# Designing a minibinder against a ribosomal protein

A phenylalanine stands out on one helix of this target, with an arginine and lysines around it and a strand running alongside. The target is ribosomal protein L7Ae/L30e/S12e/Gadd45 from Natranaerobius thermophilus, or possibly one domain of it, and the binder is a 78-residue miniprotein. Nothing here is tested in the lab: all structures and effects on binding are computed.

Target sequence: MMKNDNKVGQLLGIARKSGQIALGSRETLTKVREGHCVLVIVAEDAGFRTKKMLTDKCTHYSVTFKIWGCSNELAKYLGKSRVSVVGINNKGMANKLLSLLNDN

Starting binder: QFLFSSPYDEEAVVAVSKKYGIRLSLSNIGGKLSLTLRISKKNAKKLSDSELEEIARAYAEMFKPSSGGEIEIKIEKQ

In silico complex, binder last:
């Protein structure tokens, strides 16, 4: 477990409670296409086709993208049973998350 | 260079990666697309440098942007 995992979990929980988070590929892509998504996190254990599709779409729409963590950890932070893809809709929160994720 | 019959067969590339504990990190921070393969030093010794490069090249081709552009590739042994 990485040093910043607790802080990442706290920020993800806040983002969910404030409506600043999209869960799953479909919701995240909708926000990406609408220009409302500023950061996409994809679990390392997500399927290859999911990673490829998100990489292509995020590159096309110029949305920052990071493969990080695993689906059980993301689910834990978000109070869900399974989460492989997360979209962050708030720039300040996305910047804080990126700072923590890049320390890993 | 003979880990794969077809280097574009995603199933085969993923299977080899699981066998050797290879983890994929991909990001486009600042508009720069970077692909990093992470492998333990122990598992890295089970593969030649040429085989590691073959795996990295296969992933780079599979993730190659539809619009063109380059992927920066790194292999990290940890």
């Amino acid at each position: 477990m990485m040093k910043n995992d607790n802080k990442v979990g706290q920020l993800l929980g806040i983002a969910r409670k404030s409506g600043q988070i999209a869960l799953g590929s479909r919701e995240t892509l909708t926000k990406v296409r609408e220009g409302h998504c500023v950061l996409v996190i994809v679990a390392e254990d997500a399927g290859f086709r999911t990673k490829k599709m998100l990489t292509d779409k995020c590159t096309h729409y110029s949305v920052t993208f990071k493969i990080w963590g695993c689906s059980n950890e993301l689910a834990k932070y978000l109070g869900k049973s399974r989460v492989s893809v997360v979209g962050i809709n708030n720039k300040g929160m996305a910047n804080k998350l990126l700072s923590l994720l890049n320390d890993n | 260079q003979f880990l794969f019959s077809s280097p574009y067969d995603e199933e085969a590339v993923v299977a080899v990666s699981k066998k050797y504990g290879i983890r994929l990190s991909l990001s486009n921070i600042g508009g720069k697309l970077s692909l990093t393969l992470r492998i333990s030093k122990k598992n890295a010794k089970k593969l030649s440098d040429s085989e590691l490069e073959e795996i990295a090249r296969a992933y780079a081709e599979m993730f190659k942007p539809s619009s063109g552009g380059e992927i920066e590739i790194k292999i990290e042994k940890q």

In the starting model, the binder's first strand pairs with the target strand at F65 and I67, while its first and third helices meet target F48. Each round mutates the reference, meaning the best design so far, and is compared with it.

## Round 1

Q: What happens when the binder takes E10V, I29L and F63D together?

A: Predicted binding stays about the same, and the start remains the reference. In the first helix, V10 gives up E10's contact with target F48 and salt bridge to R49. Loop residue 29 still touches target L98. In the third helix, F63 lay against target F48, K51, K52 and T55, whereas D63 touches I67 and forms a salt bridge with K51. Binder S25 and P65 also gain contacts, so gains may offset losses.

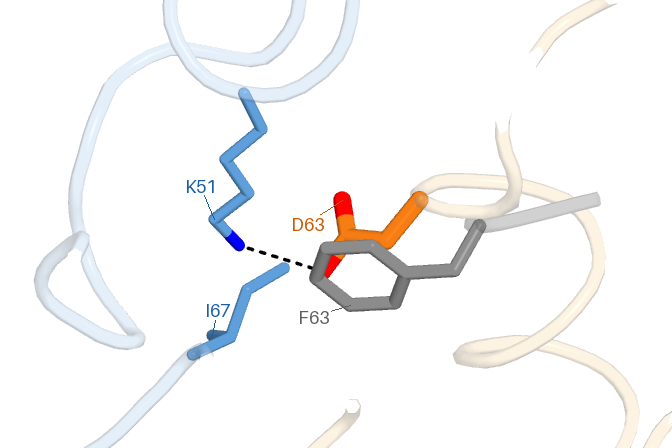
F63D near target K51 and I67, with the old binder laid onto the new pose, the old side chain gray, the new one orange and target residues blue. These views use one predicted model apiece and draw its polar contacts as dashes; the description keeps to bonds found in a majority of the models.

## Round 2

Q: What does R38S do in the binder's second strand?

A: It leaves predicted binding essentially unchanged and is not kept. R38 only grazes target N104 and serine makes no lasting contact, so there is probably little to lose.

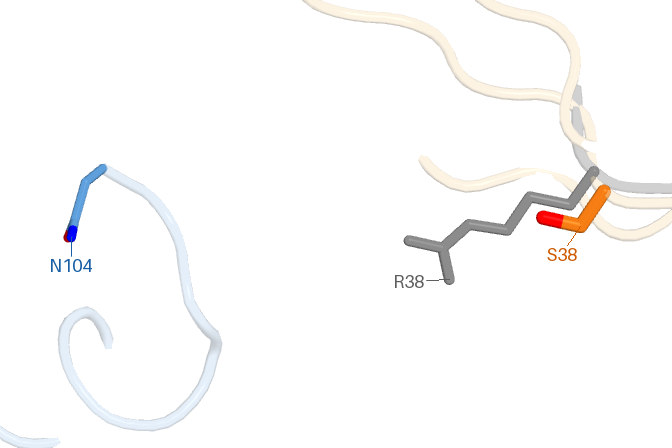
R38S beside target N104.

## Round 3

Q: How does S66P fare in the loop after the binder's third helix?

A: It is predicted to improve binding greatly and gives a new reference. Serine only brushes target D56, but proline rests against it, although binder F63 loses touch with target T55. Proline restricts the backbone, so it may hold this loop in a shape that suits the target helix.

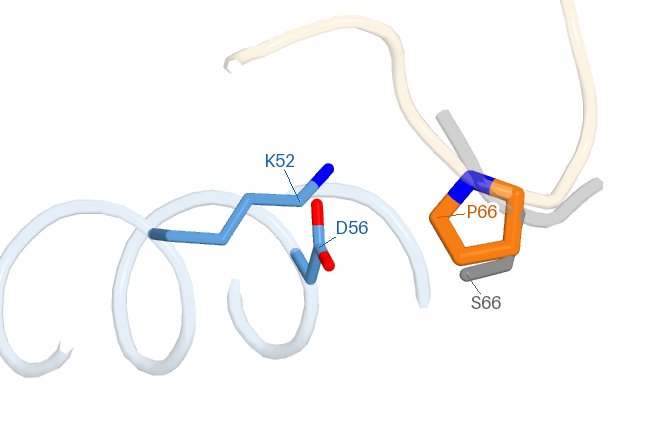
S66P with target K52 and D56.

## Round 4

Q: What is the effect of F63Y in the binder's third helix?

A: The mutation is predicted to impair binding and is dropped. Both rings lie against target F48, K51 and K52, so the contacts do not explain what the added hydroxyl costs.

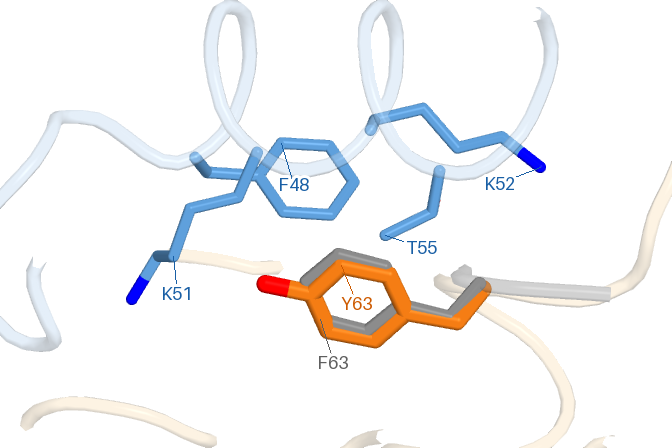
F63Y among target F48, K51, K52 and T55.

## Round 5

Q: What if F63Y comes with V14F and S34T?

A: Together they are predicted to improve binding, and all three enter the reference. In the binder's first helix, F14 reaches target F48, which valine did not steadily touch. Y63 keeps the old ring's contacts and adds target I67 and a backbone hydrogen bond to K52. Position 34, in the second strand, makes no steady contact either way.

Elsewhere, binder S25 gains a hydrogen bond to the target's I67 backbone, while binder N28 loses some of its hold on target V63, T64 and F65. The new aromatic contact with F48 is a plausible source of the gain, but V14F is never tested alone.

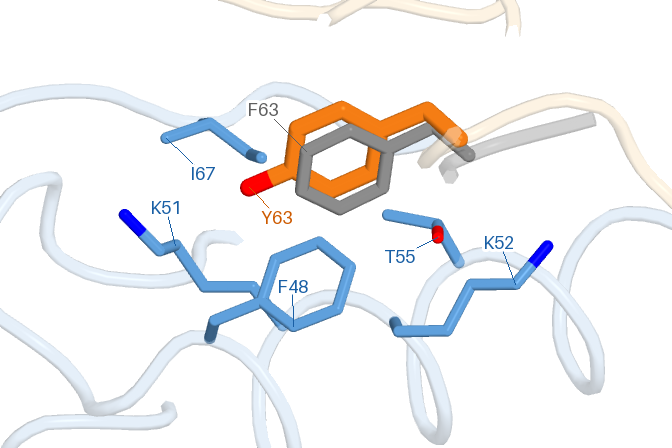
F63Y with target F48, K51, K52, T55 and I67.

## Round 6

Q: What follows from R23N in the binder's first strand?

A: The model predicts impaired binding, so arginine stays. R23 forms a salt bridge with target E44, which the shorter, neutral asparagine hardly reaches. The missing charge pair is the likely cause.

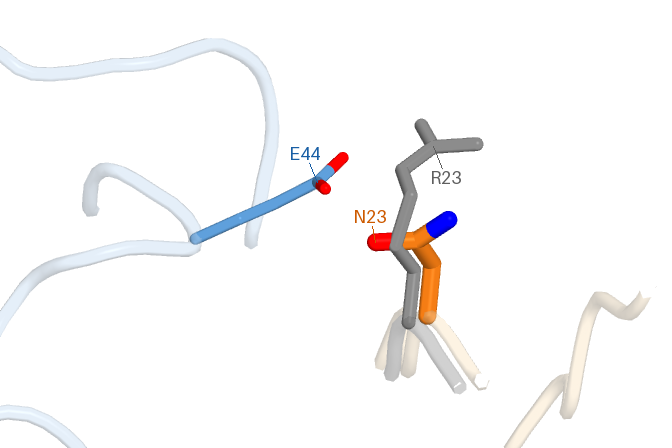
R23N opposite target E44.

## Round 7

Q: How does the binder respond to Y63Q?

A: This mutation is predicted to impair binding severely and is discarded. Tyrosine lies against target F48, K51, K52 and I67, but with glutamine the binder cannot be placed reliably. A flexible amide may be a poor substitute for a broad ring against the phenylalanine and the lysines' hydrocarbon stems.

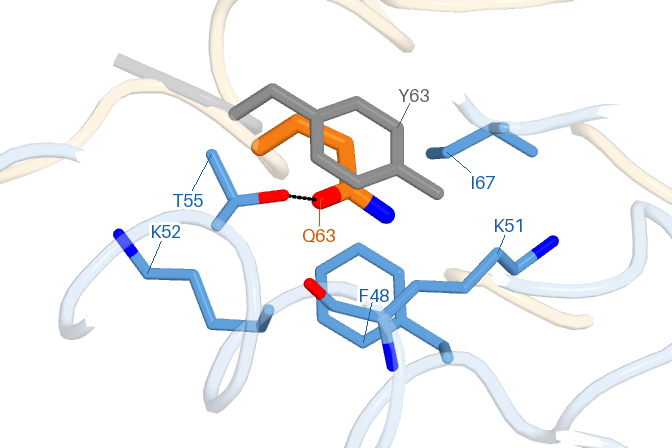
Y63Q with target F48, K51, K52, T55 and I67.

## Round 8

Q: What does E76K do in the binder's third strand?

A: Predicted binding holds level, and the reference is unchanged. Glutamate has no steady partner and lysine only skims target N104, suggesting that charge matters little here. Binder S25 and Y63 lose contacts with target I67, while binder M62 gains a backbone hydrogen bond to target K52.

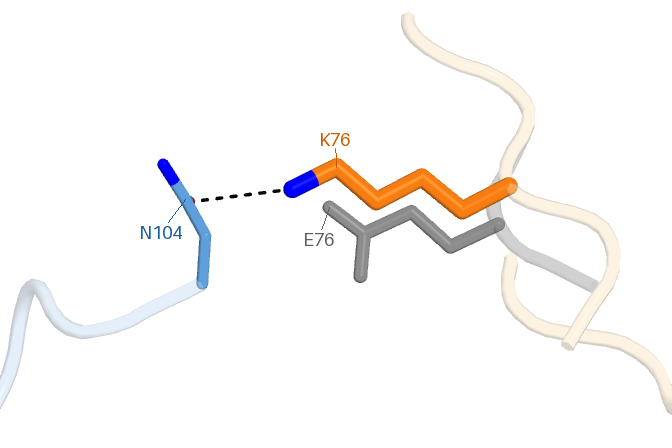
E76K near target N104.

## Round 9

Q: What comes of K64R, just past the binder's third helix?

A: No real change in binding is predicted, so lysine stays. Both residues hydrogen-bond to target K52 through their backbone, which probably makes the choice between these basic side chains unimportant.

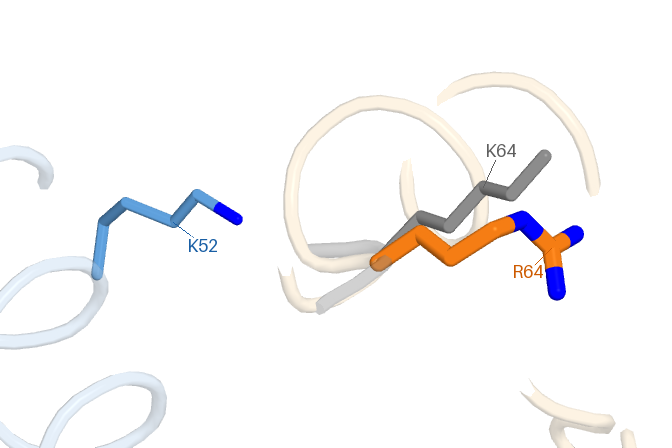
K64R next to target K52.

## Round 10

Q: How does R23M fare in the binder's first strand?

A: It is predicted to impair binding sharply and is not adopted. Methionine is long enough to rest against target E44 but cannot replace the salt bridge. Taken with R23N, this suggests that the position needs positive charge and that reach alone is not enough.

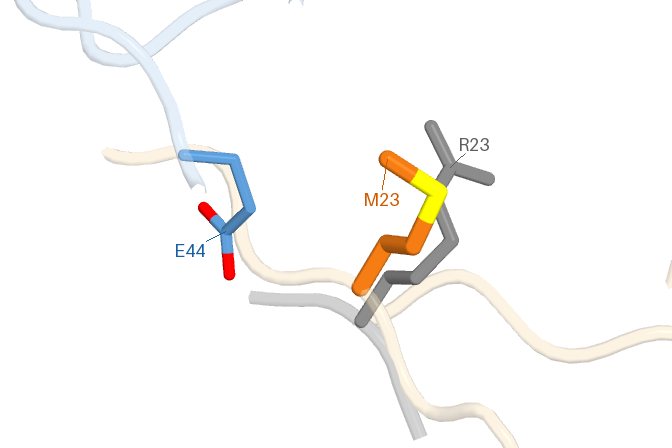
R23M opposite target E44.

## Round 11

Q: What is the effect of L33H in the loop before the binder's second strand?

A: Binding is predicted to be much as before, and leucine is retained. Histidine takes over its contact with target F65. Binder M62 gains a backbone hydrogen bond to target K52 and binder Y63 loses touch with target I67, with no evident net effect.

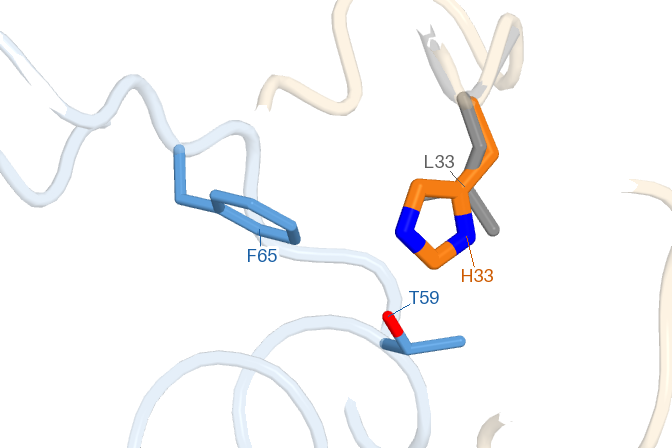
L33H with target T59 and F65.

## Round 12

Q: What happens when the binder takes L24D, S27D and L33Q?

A: The combination is predicted to impair binding heavily and is set aside. In the first strand, L24 only grazed target E44 and I67, whereas D24 forms a salt bridge with K51. D27 keeps serine's contact with target K66 and adds a salt bridge to it. However, Q33 leaves target F65 and only brushes T55 and T59.

Binder S25, N28 and I29 also lose contacts along the target strand. The new charge pairs apparently cannot make up for this looser fit, though no single mutation can be blamed.

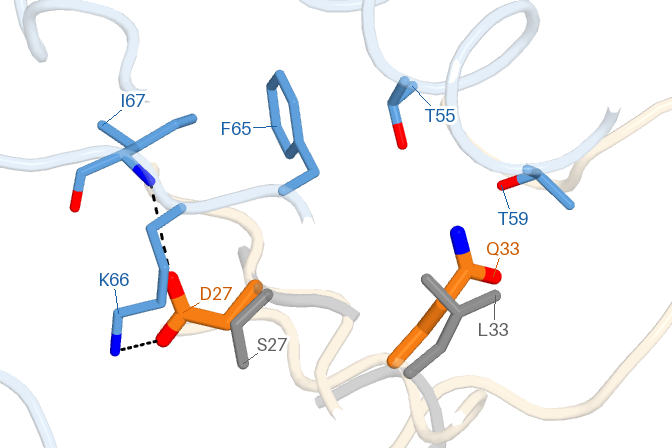
S27D and L33Q with target T55, T59, F65, K66 and I67.

## Round 13

Q: What does F2H do near the binder's N-terminus?

A: It is predicted to improve binding and joins the reference. Neither residue steadily touches the target. Elsewhere, binder N28 recovers its hydrogen bonds to the backbone of target V63 and F65 and takes over from I29 against target T64. The benefit may therefore be indirect, though the contacts do not show how it arises.

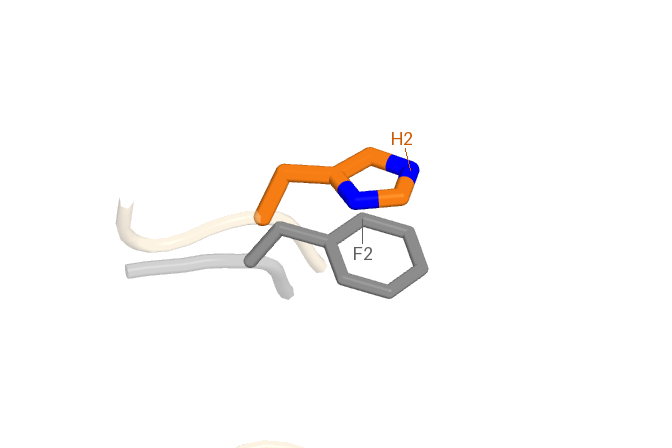
F2H, with no target residue close enough to be drawn.

## Round 14

Q: How does S6P fare in the loop before the binder's first helix?

A: Proline here is predicted to impair binding, so serine stays. Neither has a steady target contact, which leaves the result unexplained at the interface. The loop may need a shape that proline hinders.

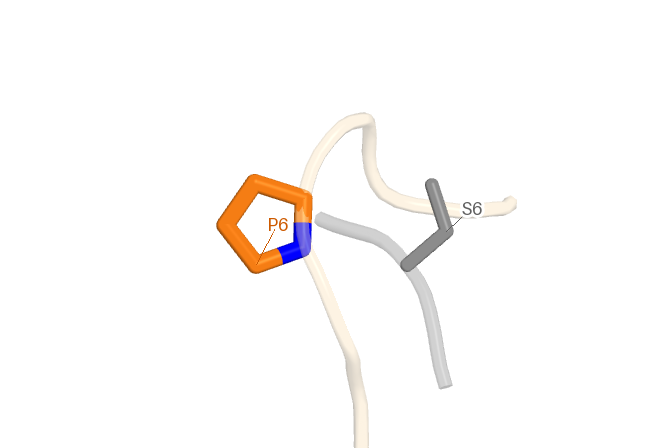
S6P, with no target residue near enough to be shown.

## Round 15

Q: What does L33H do now that the binder carries F2H?

A: This time it is predicted to impair binding, and it is left out. Histidine still touches target F65 as leucine does, but binder N28 loses the contacts it regained in round 13. The reference in round 11 already lacked them, which may be why the same mutation was neutral there.

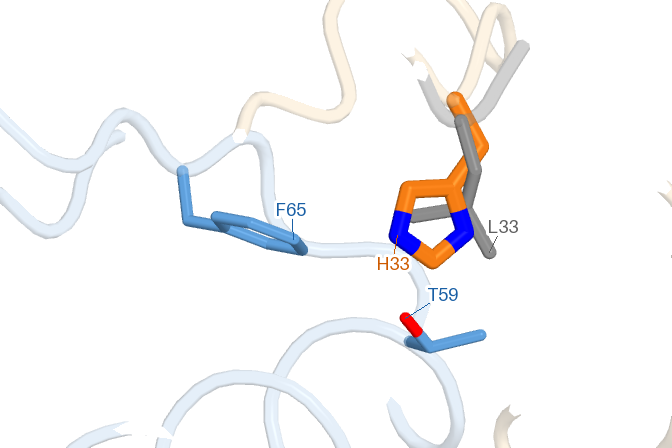
L33H beside target T59 and F65.

## Round 16

Q: What follows from Y63D in the binder's third helix?

A: The mutation is predicted to impair binding drastically, and tyrosine stays. The ring that met target F48, K51, K52 and I67 is gone, and the model finds no dependable placement for the binder. Aspartate was tolerated here in round 1, alongside other mutations and in an earlier design, so the need for a ring seems to depend on the rest of the binder.

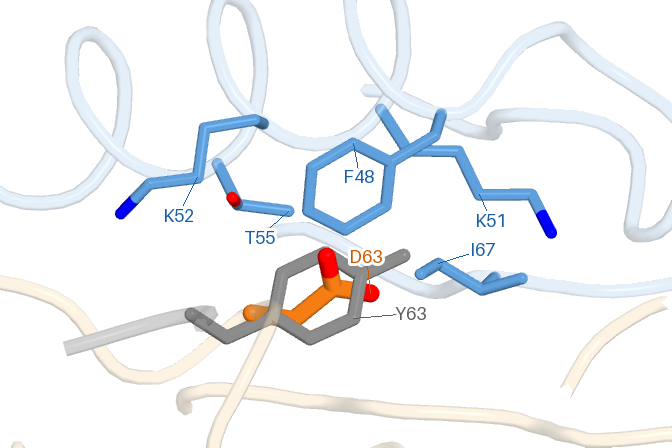
Y63D among target F48, K51, K52, T55 and I67.

## Round 17

Q: How do S6P, L33H and E76K behave together in the binder?

A: They are predicted to impair binding, and none is kept. Positions 6 and 76 make no steady target contact before or after, and H33 stays against target F65. Binder N28 loses the same contacts as in round 15. The result agrees with the separate tests of S6P and L33H.

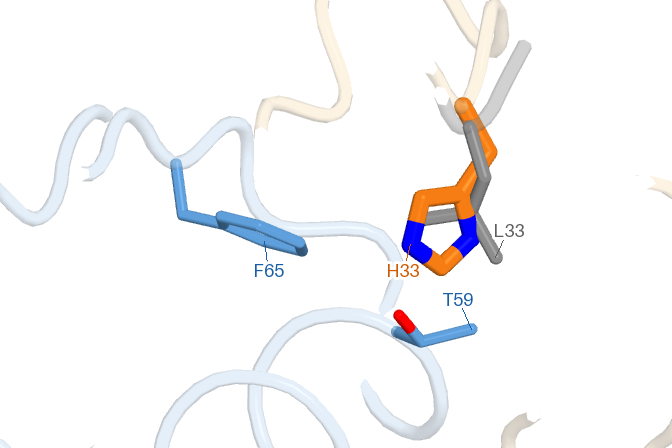
L33H near target T59 and F65.

## Round 18

Q: What is the effect of L24Q in the binder's first strand?

A: Predicted binding is about the same, so the reference stands. Leucine grazes target E44 and I67, and glutamine is just as lightly engaged with K51 and I67. Binder E10 loses its contact with target F48 at no apparent cost.

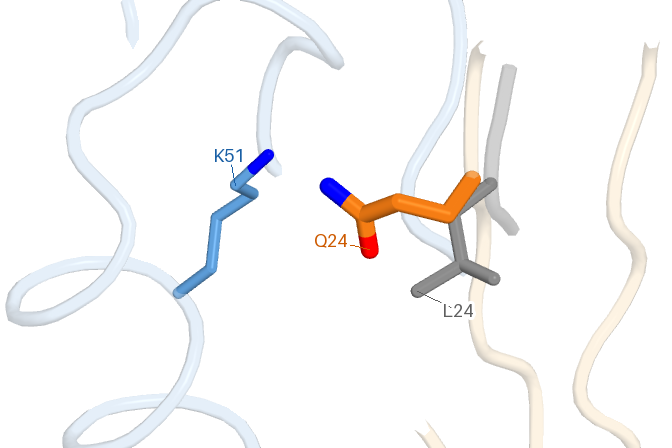
L24Q near target K51.

## The final design

The best design is the reference from round 13, carrying F2H, V14F, S34T, F63Y and S66P. It is predicted to bind far better than the start, and its interface is modelled with confidence.

Final binder: QHLFSSPYDEEAVFAVSKKYGIRLSLSNIGGKLTLTLRISKKNAKKLSDSELEEIARAYAEMYKPPSGGEIEIKIEKQ

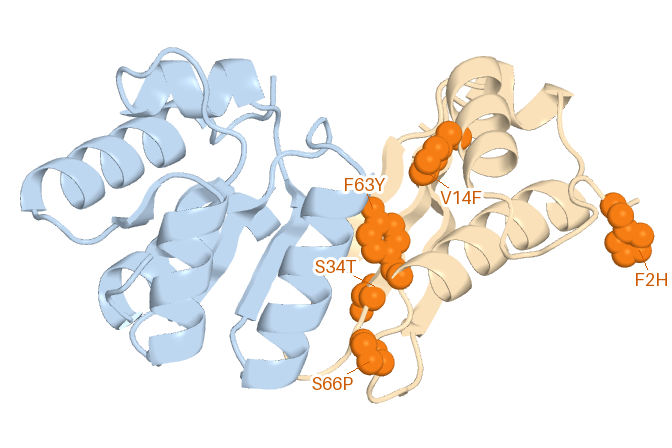
The final complex, with the target pale blue, the binder pale orange and the side chains that differ from the start as orange spheres.

## What this target wants

The predictions favor aromatic side chains around target F48, supplied by binder F14 and Y63, with the latter also lying against target K51 and K52. Tyrosine is favored only in combination, not as a lone replacement for phenylalanine. They also favor arginine at binder 23, opposite target E44, and proline at binder 66, against target D56.

Along the target strand from V63 to I67, the favored design uses backbone hydrogen bonds from binder S25, L26 and N28, with L26 and L33 providing nonpolar cover for target F65. Histidine at binder 2 appears to help indirectly, while the swaps tried at 24, 38, 64 and 76 make little difference on their own.

In this design, the predictions argue against a neutral residue at binder 23, glutamine or aspartate at 63, proline at 6 and histidine at 33. They also discourage adding salt bridges to the target's lysines at the expense of the fit along its strand.